The starting design was a 90-residue minibinder that set three helices against a largely loop-built surface of its target, an RBD domain-containing protein from Spiruromorpha.

The target sequence, possibly a single domain of that protein: MDLNRRHEYCNTFHVEYYDEYGRAIGIPEKVQPIPGQKLRDCLEHRLRQRGLTPSTVLFFVENSRTPLPDNCDANFLSGQRIVTRGIFRQNLF

The starting binder: NELIEWFQQLLDVFDGYDLKEQKEVLLEASVKIELMAKHGGSIPKAFKEYLQNRDELVKKKEKELEKFVKENPDKLKDYLIDLFDKEILN

Folding the sequences together gives this model.
Amino acid sequence: MDLNRRHEYCNTFHVEYYDEYGRAIGIPEKVQPIPGQKLRDCLEHRLRQRGLTPSTVLFFVENSRTPLPDNCDANFLSGQRIVTRGIFRQNLF
Amino acid sequence: NELIEWFQQLLDVFDGYDLKEQKEVLLEASVKIELMAKHGGSIPKAFKEYLQNRDELVKKKEKELEKFVKENPDKLKDYLIDLFDKEILN
């Protein structure tokens, strides 16, 4: 049995990162939060690594236009695909 | 506090959407607000039930609001504000 496949079934979600122009940054990342970890805390370092400012980003479930609460428990997102979107893009003229 | 912050973020994104997008947010947000009320303001419980039943709940809400949305396209934001006030703040 592939150990990576067993790990994929344990409390993980996928994240797609997009810049302020709606272009994908890198490839989707599989994330395993620690117990009780809040969503924004879970993704903050990963956002900074991609040149994104965490305070300017909202999180969405795939195909949703309603933001996730920043302080939701990231562990509840198991099996979901999360999309990051910049607030700045929505306020451009 | 957490619910108010979430709702303010919701209204911010709502203002930036076009009418088609606002109709979609109306449905999703209405379901989430009602689930939050059902669960006593518990974001974790409401979002867990939402994620497990999203397609069914949204389709049901779409049928419930179809006439309102067609007749009141300029009042969608007011509907959400009134719903949040009634279900969460009251």

All structures and outcomes were computed rather than measured, with each substitution's effect inferred from the predicted interface.

The binder's first helix ran along the target, with Glu2 hydrogen-bonded to target Asn71, Gln9 against target Leu58 and Leu10 against target Thr66. Binder Trp6 bonded to the backbone of target Pro67 and rested on Pro69. Binder Tyr17, Glu21, Glu24 and Val25 surrounded target Arg65, while binder Glu28 bonded to the target loop from Ser64 to Thr66. The third helix reached target Asn63, Leu68, Pro69 and Phe76. This design was the first reference, meaning the best design so far, from which each candidate was made and against which it was judged.

The predicted outcome of valine 13 to glutamine, in the binder's first helix, was a large loss of engagement. The valine had only grazed target Leu58, Arg65 and Pro67, yet with glutamine the binder could not be placed confidently. A longer, polar side chain may have fitted poorly in that space.

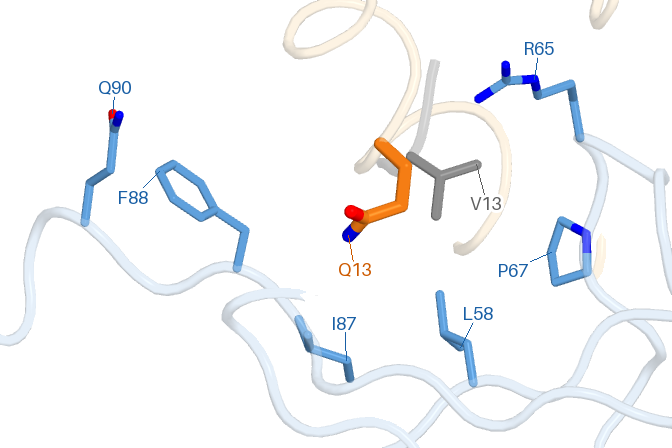
Valine 13 to glutamine, with the old side chain gray, the new one orange, and target residues including Leu58, Arg65 and Pro67 blue. Each close-up shows one of several predicted models, with close polar atoms joined by dashes; the description keeps to bonds found in a majority of the models.

Once arginine 54 to tyrosine was in the third helix, predicted affinity was about the same. The arginine had hydrogen-bonded to the backbone of target Asn63, whereas the tyrosine found no consistent partner. That bond apparently contributed little, and the reference stayed as it was.

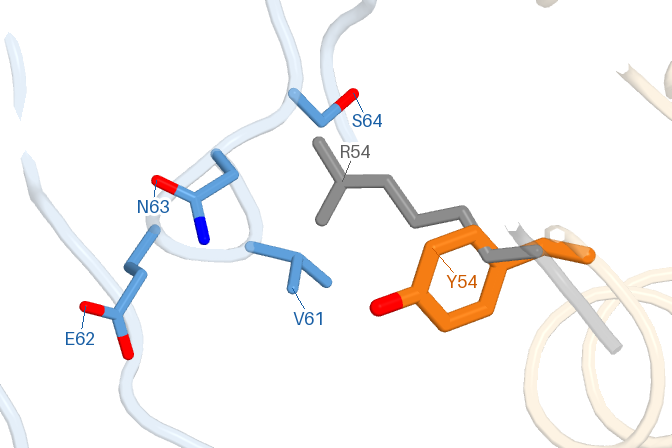
Arginine 54 to tyrosine, beside target Val61, Glu62, Asn63 and Ser64.

Under glutamate 21 to tyrosine, in the second helix, modelled binding was essentially unaffected. The salt bridge to target Arg65 disappeared, but the ring lay against that arginine and target Phe93. The added packing may have offset the lost charge pair, or the pair may have mattered little. The substitution was not kept.

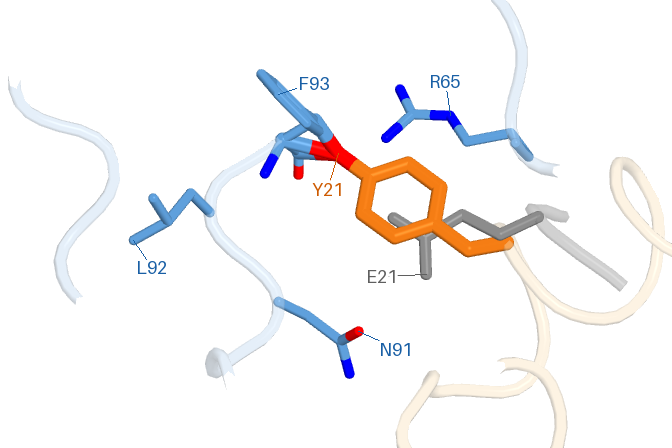
Glutamate 21 to tyrosine, with target Arg65 and Phe93.

For glutamate 28 to threonine, the prediction was binding far weaker than the reference's. From the second helix, the glutamate had hydrogen-bonded to target Ser64 and Thr66 and to the backbone of Arg65 and Thr66. The candidate had no reliable bound position. A carboxylate can accept hydrogen bonds from several loop donors at once, and threonine was probably too short to reach them.

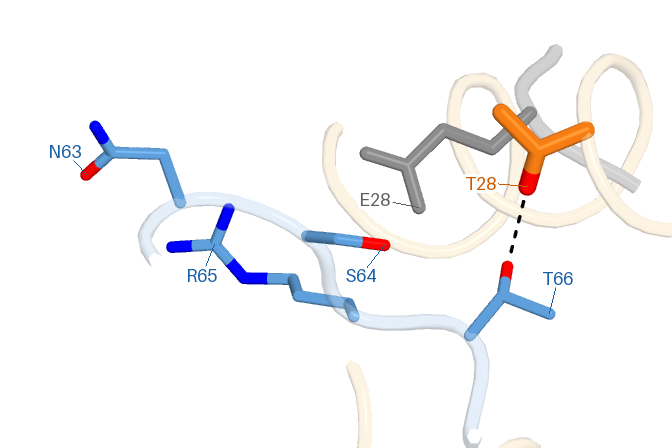
Glutamate 28 to threonine, at the target loop from Asn63 to Thr66.

The takeaway for glutamate 28 to glutamine with leucine 51 to threonine was that predicted binding deteriorated sharply. No dependable complex emerged. Glutamine kept the glutamate's length but gave up its charge and swapped an acceptor for a donor, which may have suited the target loop poorly. However, binder Leu51 in the third helix had lightly touched target Val61, Phe76, Leu77 and Gln80, and the two effects could not be separated.

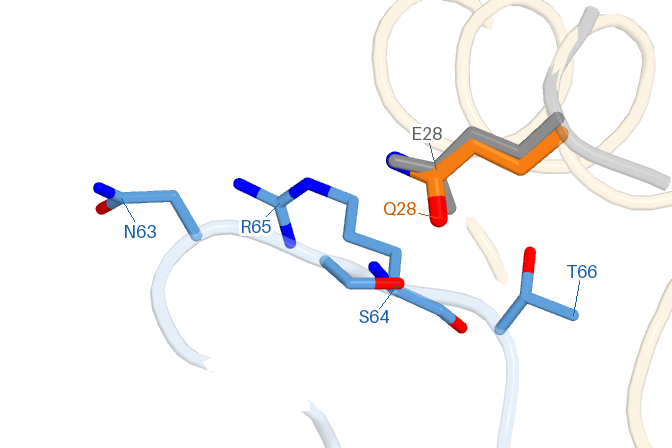
Glutamate 28 to glutamine, laid onto the earlier design's pose near target Asn63 to Thr66.

The outcome of leucine 10 to valine, in the first helix, was an improvement in predicted engagement. The leucine had leaned on target Thr66, and the valine met Pro67 instead. Elsewhere, binder Phe47 gained contact with target Cys72 and binder Lys32 left target Thr66. The smaller hydrophobic side chain may have let the helices settle more comfortably on the loop. This candidate became the reference.

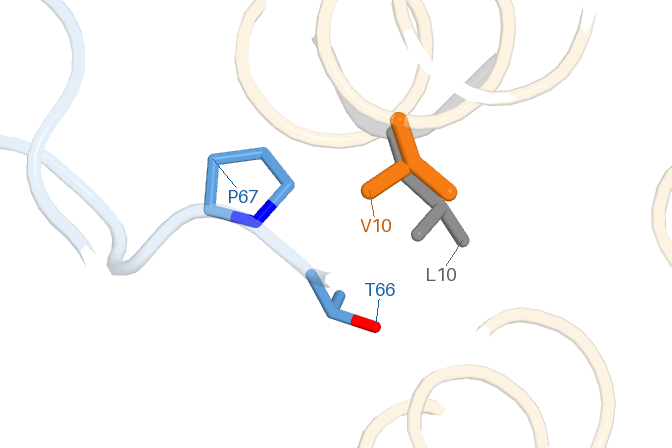
Leucine 10 to valine, next to target Thr66 and Pro67.

With glutamate 28 to leucine and methionine 36 to isoleucine both in the second helix, expected affinity was far lower. The binder's placement became uncertain. Leucine could make none of the glutamate's side-chain hydrogen bonds, while the methionine had only brushed target Pro69. That made position 28 the likelier cause, though this pair alone could not establish it.

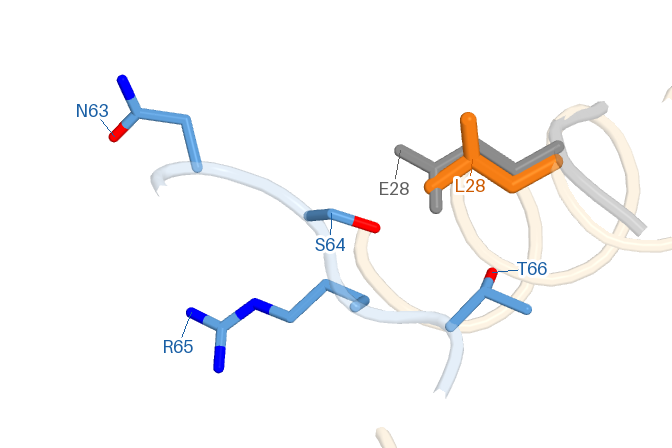
Glutamate 28 to leucine, superimposed on the earlier design's pose with target Asn63 to Thr66.

Under alanine 29 to glutamate, also in the second helix, computed binding was far worse. The alanine had scarcely reached target Thr66, whereas the glutamate packed against it and hydrogen-bonded to it, and binder Val25 and Lys32 gained contacts there too. Meanwhile, binder Glu28 lost its bond to the backbone of target Thr66, and binder Arg54 its bond to target Asn63. The added bulk and charge may have disturbed a better arrangement.

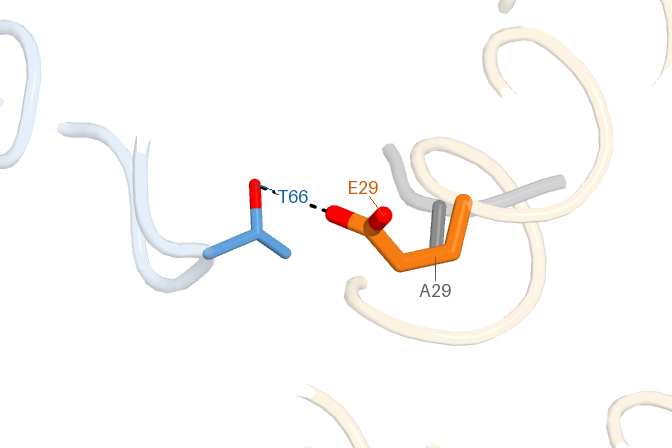
Alanine 29 to glutamate, with target Thr66.

For glutamate 28 to leucine alone, binding was predicted to be greatly weakened relative to the reference. Again there was no trustworthy bound position, so this substitution was damaging enough without any change at position 36. A hydrocarbon side chain presumably left the polar groups of target Ser64, Arg65 and Thr66 without their partner.

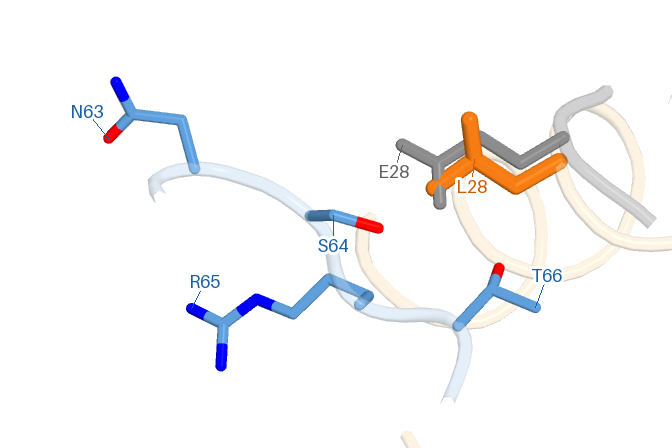
Glutamate 28 to leucine, laid onto the earlier design's pose beside target Ser64, Arg65 and Thr66.

The takeaway for glutamate 21 to tyrosine with glutamate 28 to threonine was a steep fall in predicted binding. The pair removed both a salt bridge to target Arg65 and the carboxylate that held the loop, and the complex could not be modelled with confidence. Judging from the single substitutions in the starting design, the threonine probably did the harm, and the tyrosine did not make up for it.

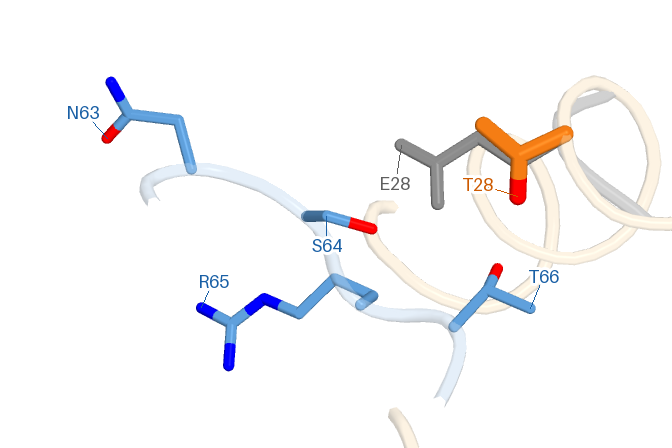
Glutamate 28 to threonine, overlaid on the earlier design's pose with target Asn63 to Thr66.

The predicted outcome of lysine 48 to valine, in the third helix, was no real change in engagement. Both side chains rested on target Phe76, which suggested that the ring needed only some aliphatic surface here and had little use for the charge. The reference kept its lysine.

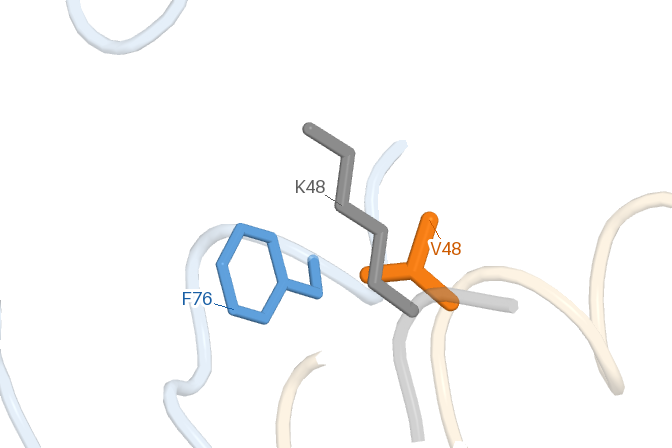
Lysine 48 to valine, beside target Phe76.

Once glutamine 9 to serine was in the first helix, expected affinity was about unchanged. Serine kept the contact with target Leu58 and added Pro67. Binder Val10 lost its packing on target Pro67, binder Glu24 its packing on target Arg65, and binder Glu28 its bond to the backbone of target Thr66. The interface seemed to absorb these shifts, and the substitution was not carried forward.

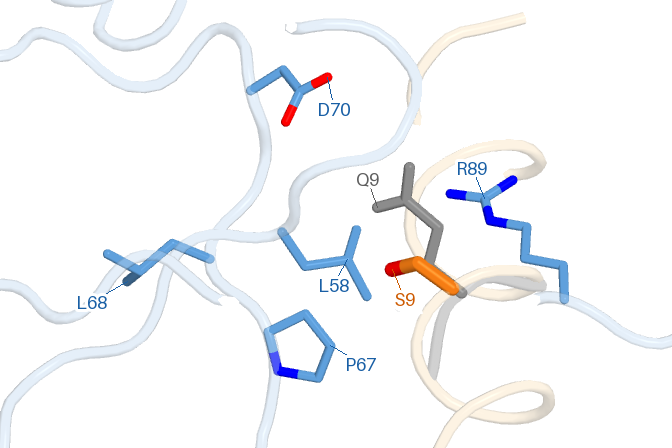
Glutamine 9 to serine, with target residues including Leu58 and Pro67.

Under glutamate 21 to leucine, modelled binding was much the same. Leucine still lay along target Arg65, without the salt bridge. Binder Phe47 traded target Cys72 and Leu77 for Pro69, and binder Arg54 gained contact with target Ser64. As with tyrosine, packing on the arginine appeared to be sufficient, and the reference was retained.

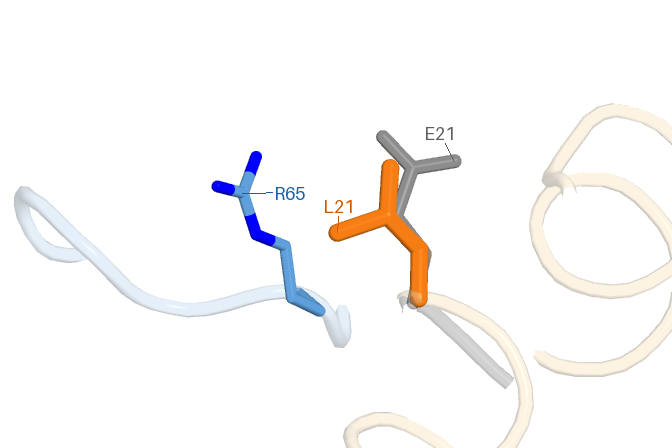
Glutamate 21 to leucine, alongside target Arg65.

For glutamate 24 to tryptophan with glutamate 28 to threonine, the call was much weaker predicted binding than the reference's. Binder Glu24 had rested against target Arg65, one helical turn from Glu28, and the candidate found no convincing placement. Threonine 28 had already been highly damaging alone, so the result said little about the tryptophan.

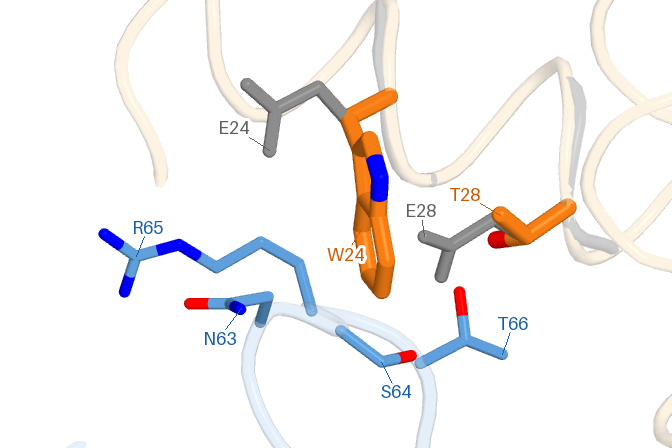
Glutamate 28 to threonine and glutamate 24 to tryptophan, laid onto the earlier design's pose near target Asn63 to Thr66.

The takeaway for alanine 29 to histidine was that computed binding deteriorated severely. Like the alanine, the histidine only skimmed target Thr66. Binder Phe47 gained target Pro69, and binder Glu28 lost its bond to the backbone of target Thr66. That bond had also gone with serine 9 at no evident cost, so the contacts did not fully explain the result. With glutamate also faring badly here, a lack of room was the simplest inference.

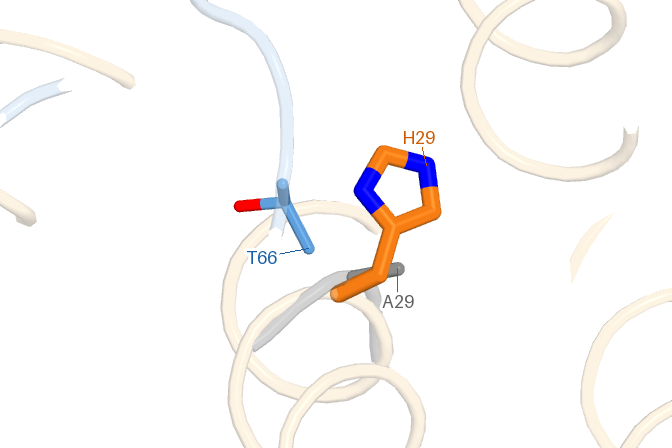
Alanine 29 to histidine, near target Thr66.

The outcome of phenylalanine 47 to valine, in the third helix, was a large improvement in predicted engagement. The ring had touched target Leu68, Cys72, Phe76 and Leu77, while the valine sat on Pro69 and Cys72. Binder Lys32 gained a hydrogen bond to the backbone of target Pro67, as binder Val10 lost contact with that proline. Despite its wider reach, the ring may have propped the helix away from the target. This candidate, carrying Val10 and Val47, became the reference.

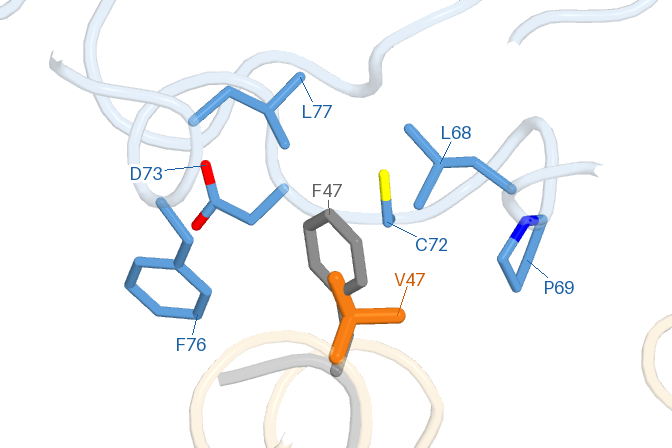
Phenylalanine 47 to valine, among target Leu68, Pro69, Cys72, Asp73, Phe76 and Leu77.

Once glutamate 21 to isoleucine was in the sequence, predicted affinity was lower. Isoleucine kept the packing on target Arg65 and lost the salt bridge, while binder Val10 and Arg54 gained contact with target Pro67 and Ser64, respectively. Tyrosine and leucine had shed the same charge harmlessly, so isoleucine's branching near the backbone may have fitted less well, or the salt bridge may have mattered more in this reference.

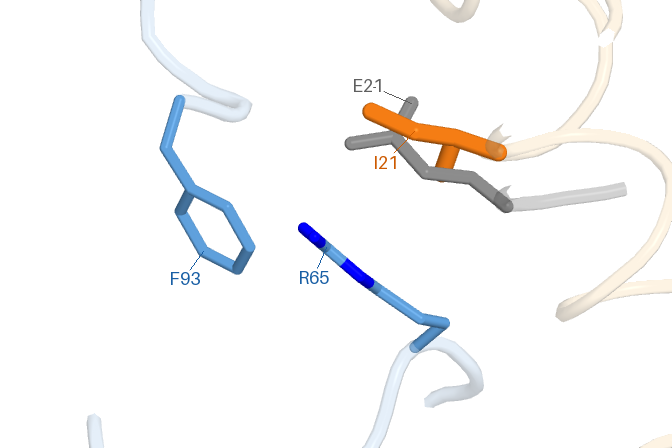
Glutamate 21 to isoleucine, with target Arg65 and Phe93.

Under tryptophan 6 to methionine, in the first helix, modelled binding was far worse. Methionine still touched target Pro69 but could not replace the indole's hydrogen bond to the backbone of target Pro67. Binder Ile43 lost target Asn71 and Cys72, and binder Val47 also lost Cys72, although the second helix gained contacts with target Arg65 and Thr66. The tryptophan's flat ring and donor probably helped to position the whole binder.

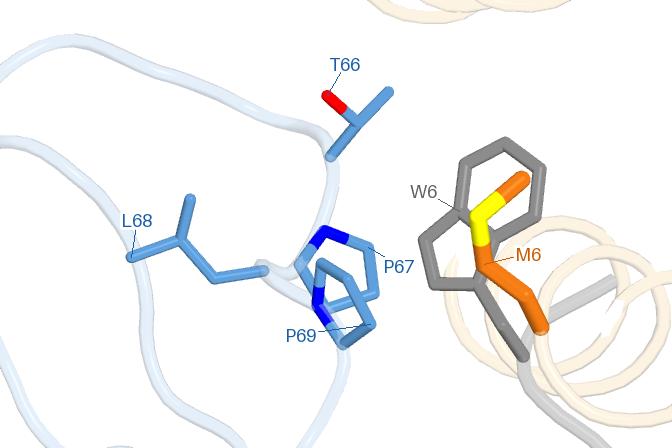
Tryptophan 6 to methionine, beside target Thr66 to Pro69.

For glutamate 24 to glutamine with proline 44 to asparagine, the prediction was improved binding relative to the reference. Gln24 stayed against target Arg65 and exchanged the salt bridge for a hydrogen bond to the backbone of target Asn63. In the third helix, Asn44 kept the proline's contact with target Phe76 and bonded to the backbone of target Asp73. Binder Val10 gained target Thr66 and Pro67, while binder Val13 left target Pro67 and binder Ile43 left target Asn71. Amides plausibly suited these exposed loop backbones, but neither substitution was tested alone, so neither could take the credit. Both were kept.

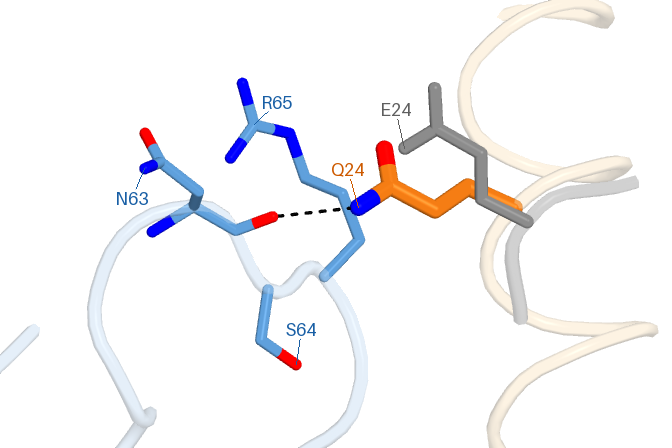
Glutamate 24 to glutamine, with target Asn63, Ser64 and Arg65.

That candidate was the best overall. It carried Val10, Gln24, Asn44 and Val47, had a confidently modelled interface, and was predicted to bind far better than the starting design.

Its sequence: NELIEWFQQVLDVFDGYDLKEQKQVLLEASVKIELMAKHGGSINKAVKEYLQNRDELVKKKEKELEKFVKENPDKLKDYLIDLFDKEILN

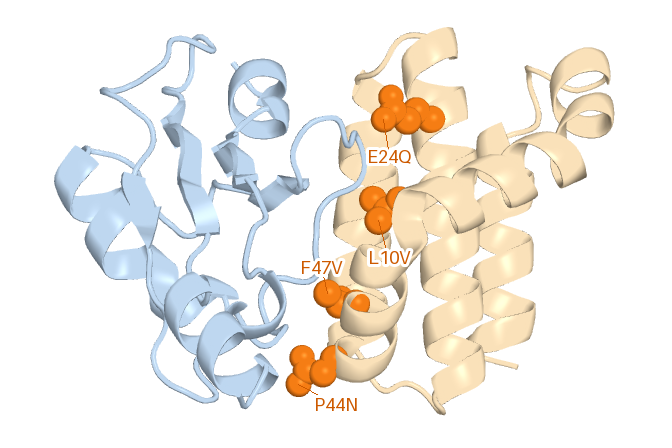
The whole final complex, with the target pale blue, the binder pale orange, and the side chains that differ from the start as orange spheres.

Taken together, the predictions favored a binder that satisfied the exposed backbone of the target's loops. They leaned on a glutamate at binder position 28, facing target Ser64 to Thr66, and a tryptophan at position 6, facing target Pro67 and Pro69. They preferred compact valines at binder positions 10 and especially 47, and amides at 24 and 44 as a pair. Position 21 accepted glutamate, tyrosine or leucine against target Arg65, though isoleucine fared worse, and positions 9, 48 and 54 each tolerated the one alternative tried. The predictions argued most strongly against replacing binder Glu28 or Trp6, putting glutamine in place of Val13, or enlarging Ala29, even when the larger side chain added contacts.